Mutating a minibinder against the phosphocarrier protein HPr

The target was the phosphocarrier protein HPr from Alphaproteobacteria.

Target sequence: MIVTRNVLITNRRGLHARASAKFVTLATQQPLTVQVAKGGSTVTGTSIMGLMMLGAAKGDTITISAQGDGAAAVVDAMCELVEGKFGED

Starting binder sequence: SELDEFFYNTLLFITKTLDEGLLTRKKLKKVVRRDVRKFAKKLRKQGASKKVMRKLKIAAAAFMDEIDHP

Computed backbone of the complex, before any changes:
Amino acid sequence: MIVTRNVLITNRRGLHARASAKFVTLATQQPLTVQVAKGGSTVTGTSIMGLMMLGAAKGDTITISAQGDGAAAVVDAMCELVEGKFGED
Amino acid sequence: SELDEFFYNTLLFITKTLDEGLLTRKKLKKVVRRDVRKFAKKLRKQGASKKVMRKLKIAAAAFMDEIDHP
């Protein structure tokens, strides 16, 4: 089973280096591989360089997905971090 | 990859150092620049591609930006 959700980037600096590091930290703790997509590009949620290269800014929408048992909980956790503005602002 | 790990670990070091006030920003930049040079030398000895070296440049710029804009 694959779970996919779109989430709006609302923190001021977007998916900058520190936000990306927080994303990687949480993604690494998940029992499934997290994928992140923007504008036709897809990267693994555990690649900080990949996340930075997406160029996701405030107002952009990214797509977070995971596949397997528990994928909904994984995607929810990752979306919650983004919706919480990576603990910034 | 080695570059991803270096980038992530260096960024965690920068964040912790700034949050805890362990070094001045000037000193932190000096330490980070030294670490980047050392890692660049390692990558060149391993035959790293132009793409990898360009990505390291991007990472280095991101480090300086994070130190300058907490």

All structures and binding changes described here were predicted by computer, and none was measured.

The first mutant of the starting design, which served as the baseline, was Y8H. Y8, on the binder's first helix, lay against target A21, V24 and I48 and hydrogen bonded to T25. The predicted outcome for binding was a decline. Of those partners, histidine kept only I48. Small contacts came and went elsewhere, but the likely cause was that the shorter, more polar ring could not span the patch.

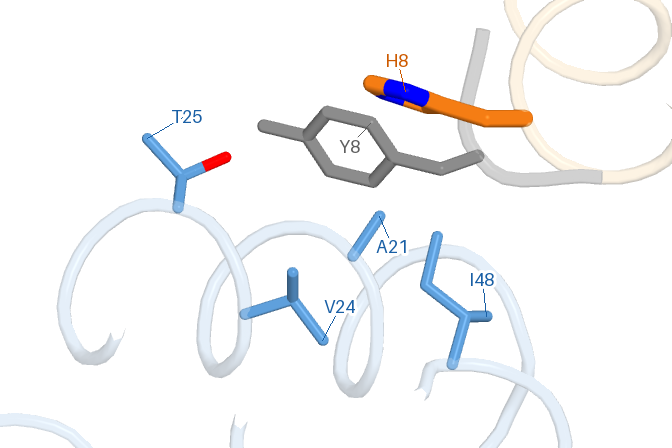
Y8H beside target A21, V24, T25 and I48, with the old side chain in gray, the new one in orange and target residues in blue. Each close-up shows one of several predicted models, with close polar atoms joined by dashes; the text counts only contacts that most of the models share.

L11Y replaced a first-helix leucine that rested on target A17 and I48. Introduced into the baseline, it produced a loss in predicted binding. The tyrosine touched target A17, R18 and A21 and hydrogen bonded to R18, but it left I48, and binder E66 lost its hydrogen bond to target H16. The larger ring probably fitted only at the expense of surrounding contacts.

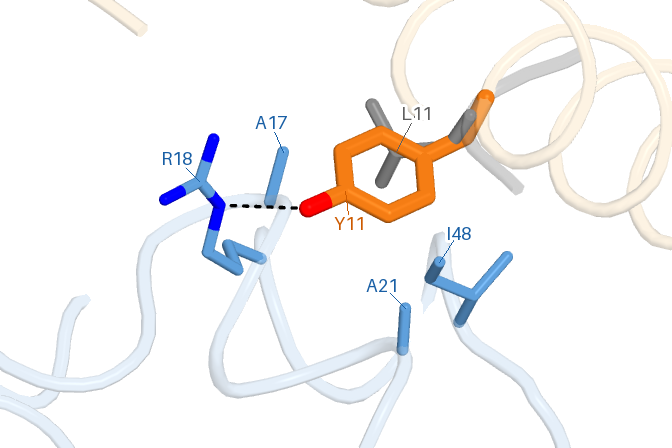
L11Y with target A17, R18, A21 and I48.

D4V removed an aspartate near the start of the first helix that hydrogen bonded to target S47 and the backbone of M49. Predicted binding after this mutation was sharply reduced, and the binder could not be placed reliably on the target. A carboxylate is well suited to accepting hydrogen bonds from a hydroxyl and from exposed amides at the start of a helix. Valine's inability to do so was the likely problem.

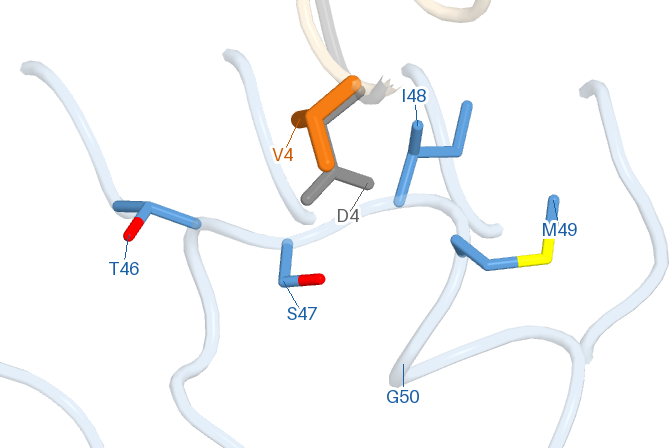
D4V laid onto the baseline's pose, with target T46 through G50.

D4T + L11W changed both the aspartate at target S47 and the leucine on target A17 and I48. Placed in the baseline, the pair shifted predicted binding very unfavorably and left no trustworthy complex to inspect. Threonine lacks the charge and tryptophan adds much bulk, so either or both could have been responsible.

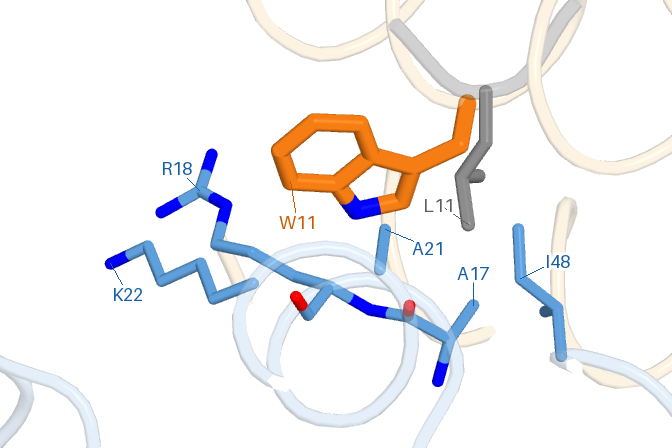
L11W with target A17, R18, A21, K22 and I48.

Y8N put asparagine in place of the tyrosine covering target A21, V24, T25 and I48. The computed outcome was a steep decline in binding, with no dependable pose. Asparagine is smaller than histidine and fared worse, suggesting that this site needed reach and nonpolar surface as well as a hydrogen bonding group.

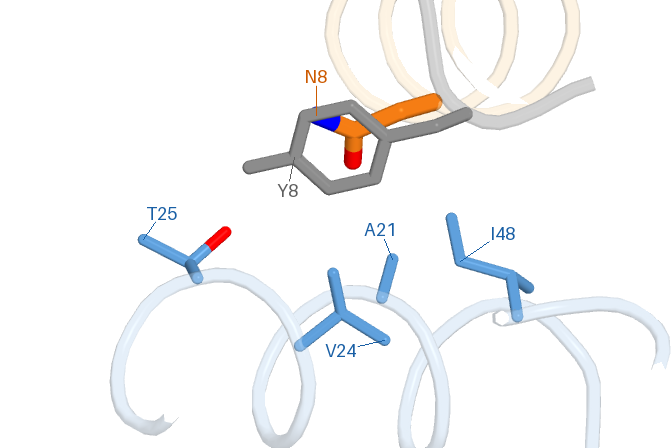
Y8N with target A21, V24, T25 and I48.

D4W put the largest side chain where aspartate had bonded to target S47 and the M49 backbone. It produced a large loss in modelled binding. The binder's position became uncertain, plausibly because an indole cannot accept the hydrogen bonds that the carboxylate did.

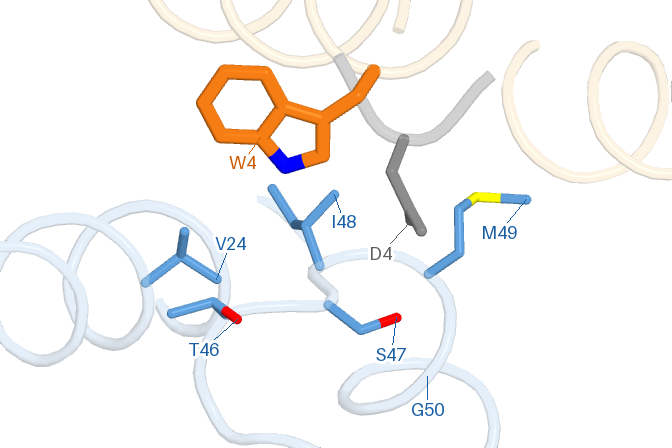
D4W with target V24 and T46 through G50.

L11P swapped the leucine on target A17 and I48 for proline. Predicted binding afterward was greatly reduced, and no convincing arrangement emerged. Proline lacks the amide hydrogen needed in the middle of a helix, so it may have distorted the segment that also carried binder D4, F7 and Y8.

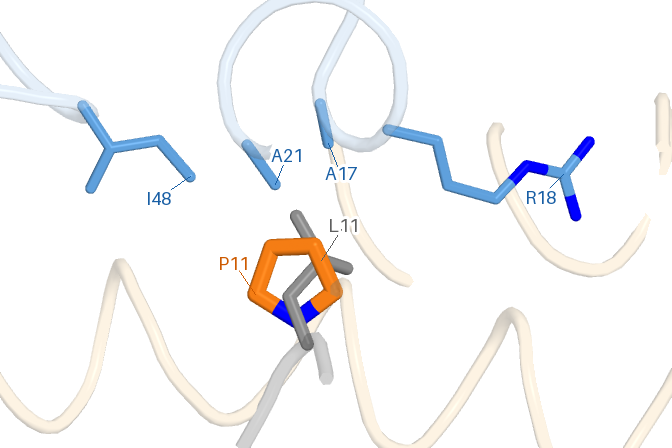
L11P with target A17, R18, A21 and I48.

D4Y + T15W introduced two aromatics into the first helix, replacing the aspartate at target S47 and a threonine that leaned on target R18. Together they moved computed binding strongly downward. The complex was too uncertain to yield contacts, and this mutant alone could not divide the blame.

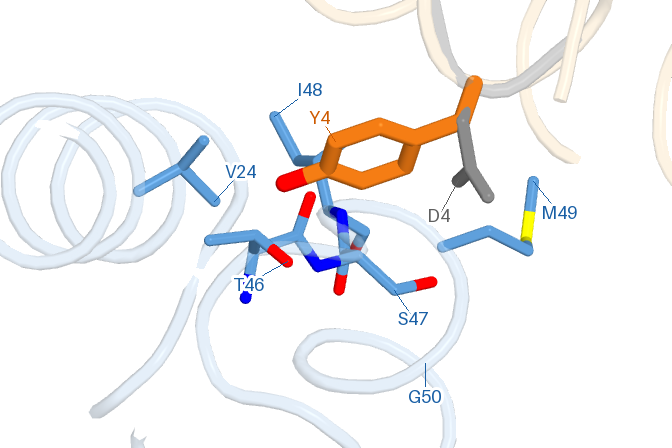
D4Y superimposed on the baseline's pose, with target V24 and T46 through G50.

The next change was D4P, again at the partner of target S47 and the M49 backbone. The predicted outcome was a severe decline, without a reliable binding mode. Proline is often tolerated in the opening turn of a helix, so the missing carboxylate was at least as plausible a cause as backbone strain.

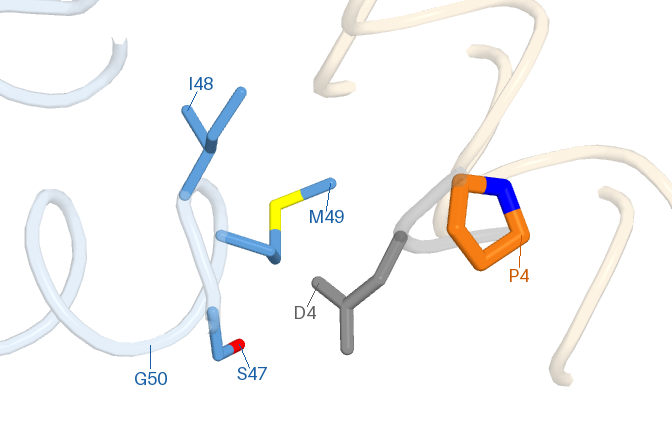
D4P with target S47, I48, M49 and G50.

D4Y then replaced the same hydrogen bonding aspartate with no accompanying mutation. It produced a large loss in predicted binding and no credible pose. D4Y was therefore enough to explain the result of D4Y + T15W, leaving the effect of T15W unknown. With valine, tryptophan, proline and tyrosine all faring badly, the common factor appeared to be loss of the short, charged acceptor.

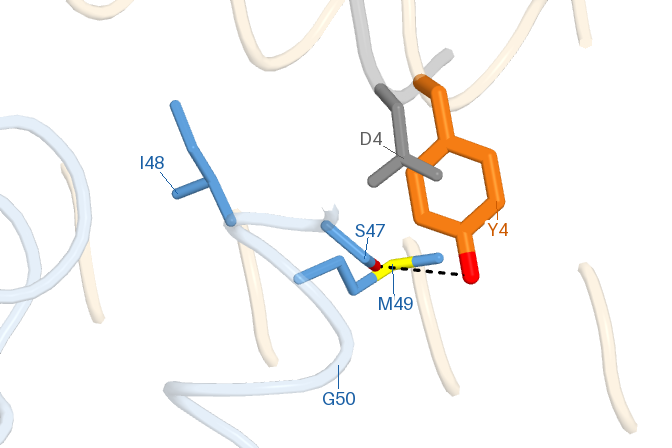
D4Y with target S47, I48, M49 and G50.

Y8I + A59E altered the tyrosine on target A21, V24, T25 and I48, along with a third-helix alanine that grazed target M49. Modelled binding after the pair was much weaker, and the interface could not be defined. Isoleucine lacks tyrosine's length and hydroxyl, which fitted the other results at position 8, but a new charge beside the methionine might also have hurt.

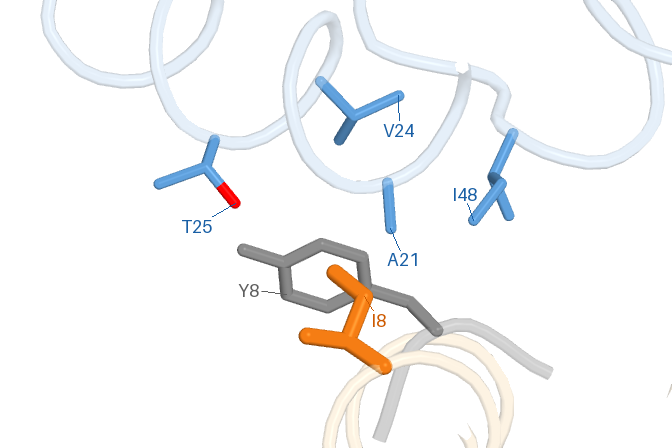
Y8I with target A21, V24, T25 and I48.

T15S trimmed a methyl group from the threonine against target R18. Placed in the baseline, it left predicted binding about where it was and was not kept. Serine hydrogen bonded to R18, while binder D4 lost its bond to the target M49 backbone and binder Y8 came off target I48. The gains and losses may simply have cancelled.

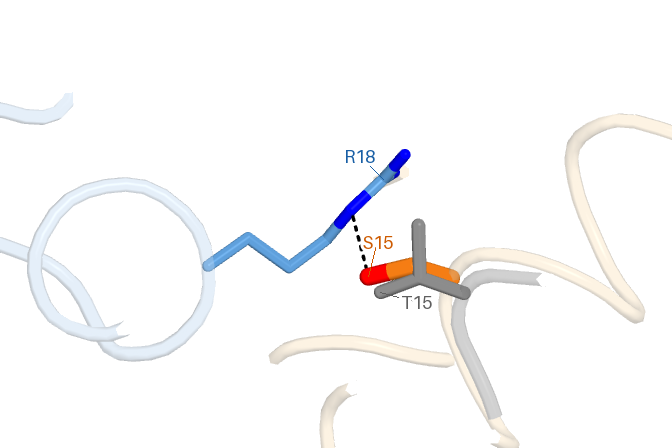
T15S with target R18.

K51E reversed the charge of a third-helix lysine that had no persistent contact with the target. The predicted outcome for binding was an improvement, and this mutant became the baseline. The glutamate made no lasting contact either, so the interface did not explain the gain. One possibility was that it eased repulsion in a stretch of the binder crowded with lysines.

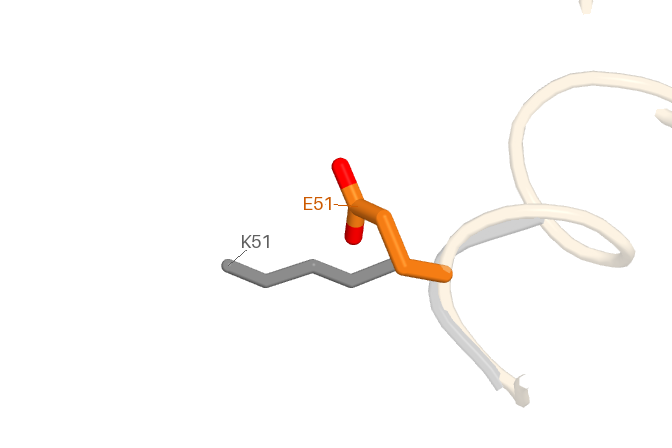
K51E, with no target residue near enough to be drawn.

I58M + E66D changed two more third-helix residues. I58 only brushed target M53, whereas E66 formed a salt bridge with target R13, hydrogen bonded to H16 and lay against R18. Introduced into the new baseline, the pair produced a loss in computed binding. M58 still just skimmed M53, and D66 retained only a marginal contact with R18. The shorter acid probably fell short of its partners, although E66D was not tested alone.

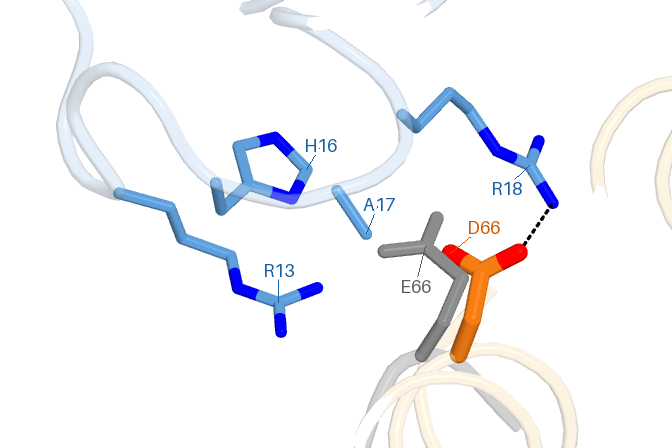
E66D with target R13, H16, A17 and R18.

F7Y + R54L modified a first-helix phenylalanine seated on target I48, M49 and M52, and a third-helix arginine at the edge of target M53. Predicted binding after these mutations was heavily reduced, with no pose worth interpreting. A hydroxyl pushed into that nonpolar patch could have been costly, but the effect of losing the arginine could not be separated from it.

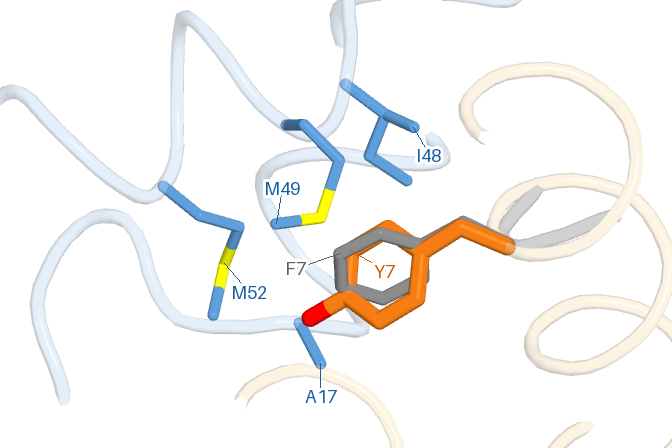
F7Y with target A17, I48, M49 and M52.

F7V + H69N replaced the same phenylalanine on target I48, M49 and M52, plus a histidine in the binder's terminal loop that scarcely reached target R13. The pair shifted predicted binding very favorably and was carried forward alongside K51E. V7 kept target I48 and M49 but gave up M52, and N69 made a backbone hydrogen bond with target R13. Binder L3, D4 and K55 also picked up contacts with target M49, I48 and M53, respectively. A smaller residue at position 7 may have let the helices settle closer, though neither mutation could be credited alone.

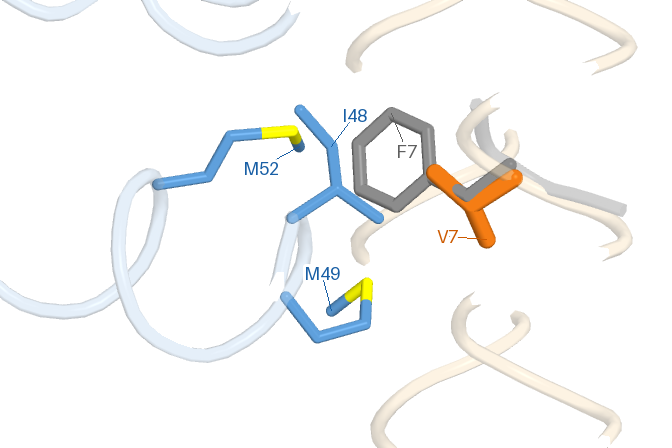
F7V with target I48, M49 and M52.

L11T was made next, at the leucine resting on target A17 and I48. The modelled outcome was an improvement in binding, and the mutation joined the baseline. Threonine held both contacts and added target A21. Binder E66 gained packing against target H16, while D4 and Y8 lost some against target I48 and T25, respectively. Taken with the tyrosine and proline results, this suggested that the site suited a compact residue that left the helix intact.

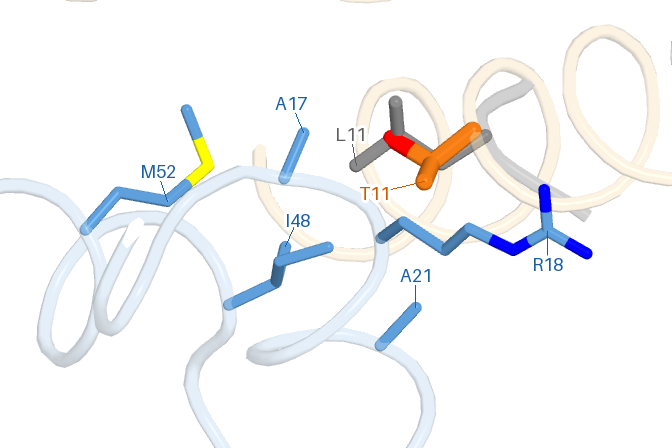
L11T with target A17, R18, A21, I48 and M52.

P70E replaced the binder's C-terminal proline, which made only glancing contact with target R12. Introduced into the baseline, it produced no net change in predicted binding and was set aside. The glutamate formed salt bridges with target R13 and R18, but binder N69 lost its backbone hydrogen bond with R13. Exposed ion pairs on a mobile chain end often contribute little, and here they may only have offset that loss.

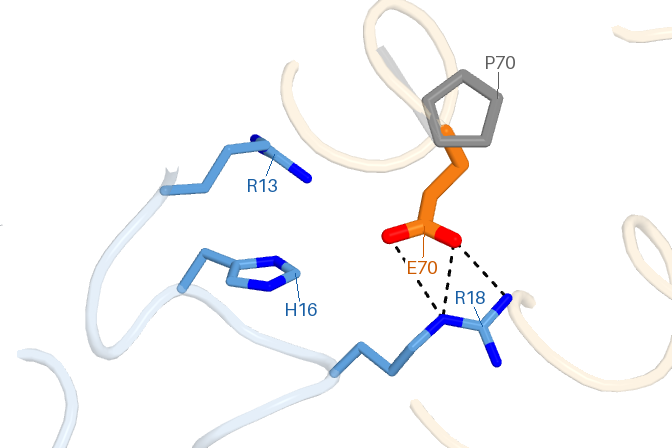
P70E with target R13, H16 and R18.

K55E reversed the charge of a third-helix lysine lying across target M49 and M53. Computed binding after the mutation was essentially unchanged, so the baseline kept its lysine. E55 still touched M49, and binder I58 took up the contact with M53. The methionines were probably using the side chain's methylene groups, with little regard for the charge at its tip.

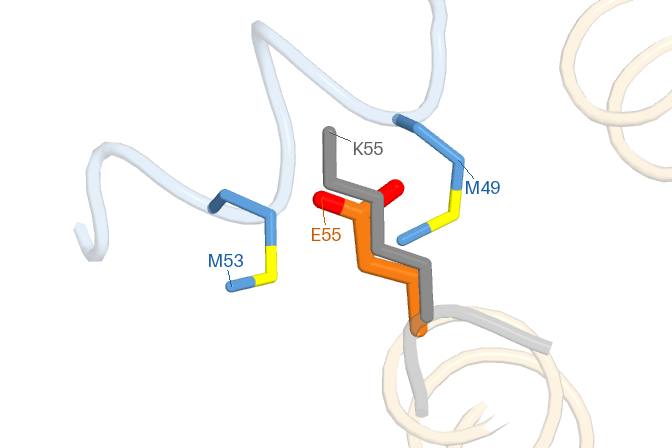
K55E with target M49 and M53.

The best design overall was F7V + L11T + K51E + H69N, which ranked far above the start in predicted binding and had a confidently modelled interface.

Final binder sequence: SELDEFVYNTTLFITKTLDEGLLTRKKLKKVVRRDVRKFAKKLRKQGASKEVMRKLKIAAAAFMDEIDNP

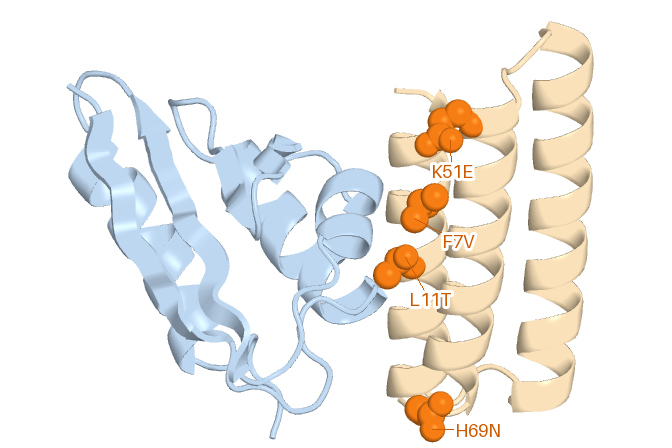
The whole final complex, with the target in pale blue, the binder in pale orange and side chains that differ from the start as orange spheres.

For a binder to this face of HPr, the predictions favored keeping two anchors on the first helix. One was aspartate at position 4, which in the final design hydrogen bonded to target S47 and the backbone of I48 and M49. The other was tyrosine at position 8, long enough to cover target A21, V24 and I48 while bonding to T25. Beside them, the predictions favored compact side chains: threonine at 11 against target A17, A21 and I48, and valine at 7 against target I48 and M49, though the valine was only tested together with H69N.

The target's basic patch was best matched by glutamate at binder position 66, which reached target R13, H16 and the backbone of A17 and R18. Binder N69 added a backbone hydrogen bond with target R13, and binder D19 a salt bridge with target R18. Threonine or serine served about equally at 15, as did lysine or glutamate at 55, and glutamate was preferred at 51 despite making no steady contact.

The predictions argued against replacing D4, shortening Y8, or putting a large aromatic or proline at 11. They also cautioned against tyrosine at 7 and aspartate at 66, on the weaker evidence of double mutants. Extra salt bridges from the binder's tail brought no predicted benefit.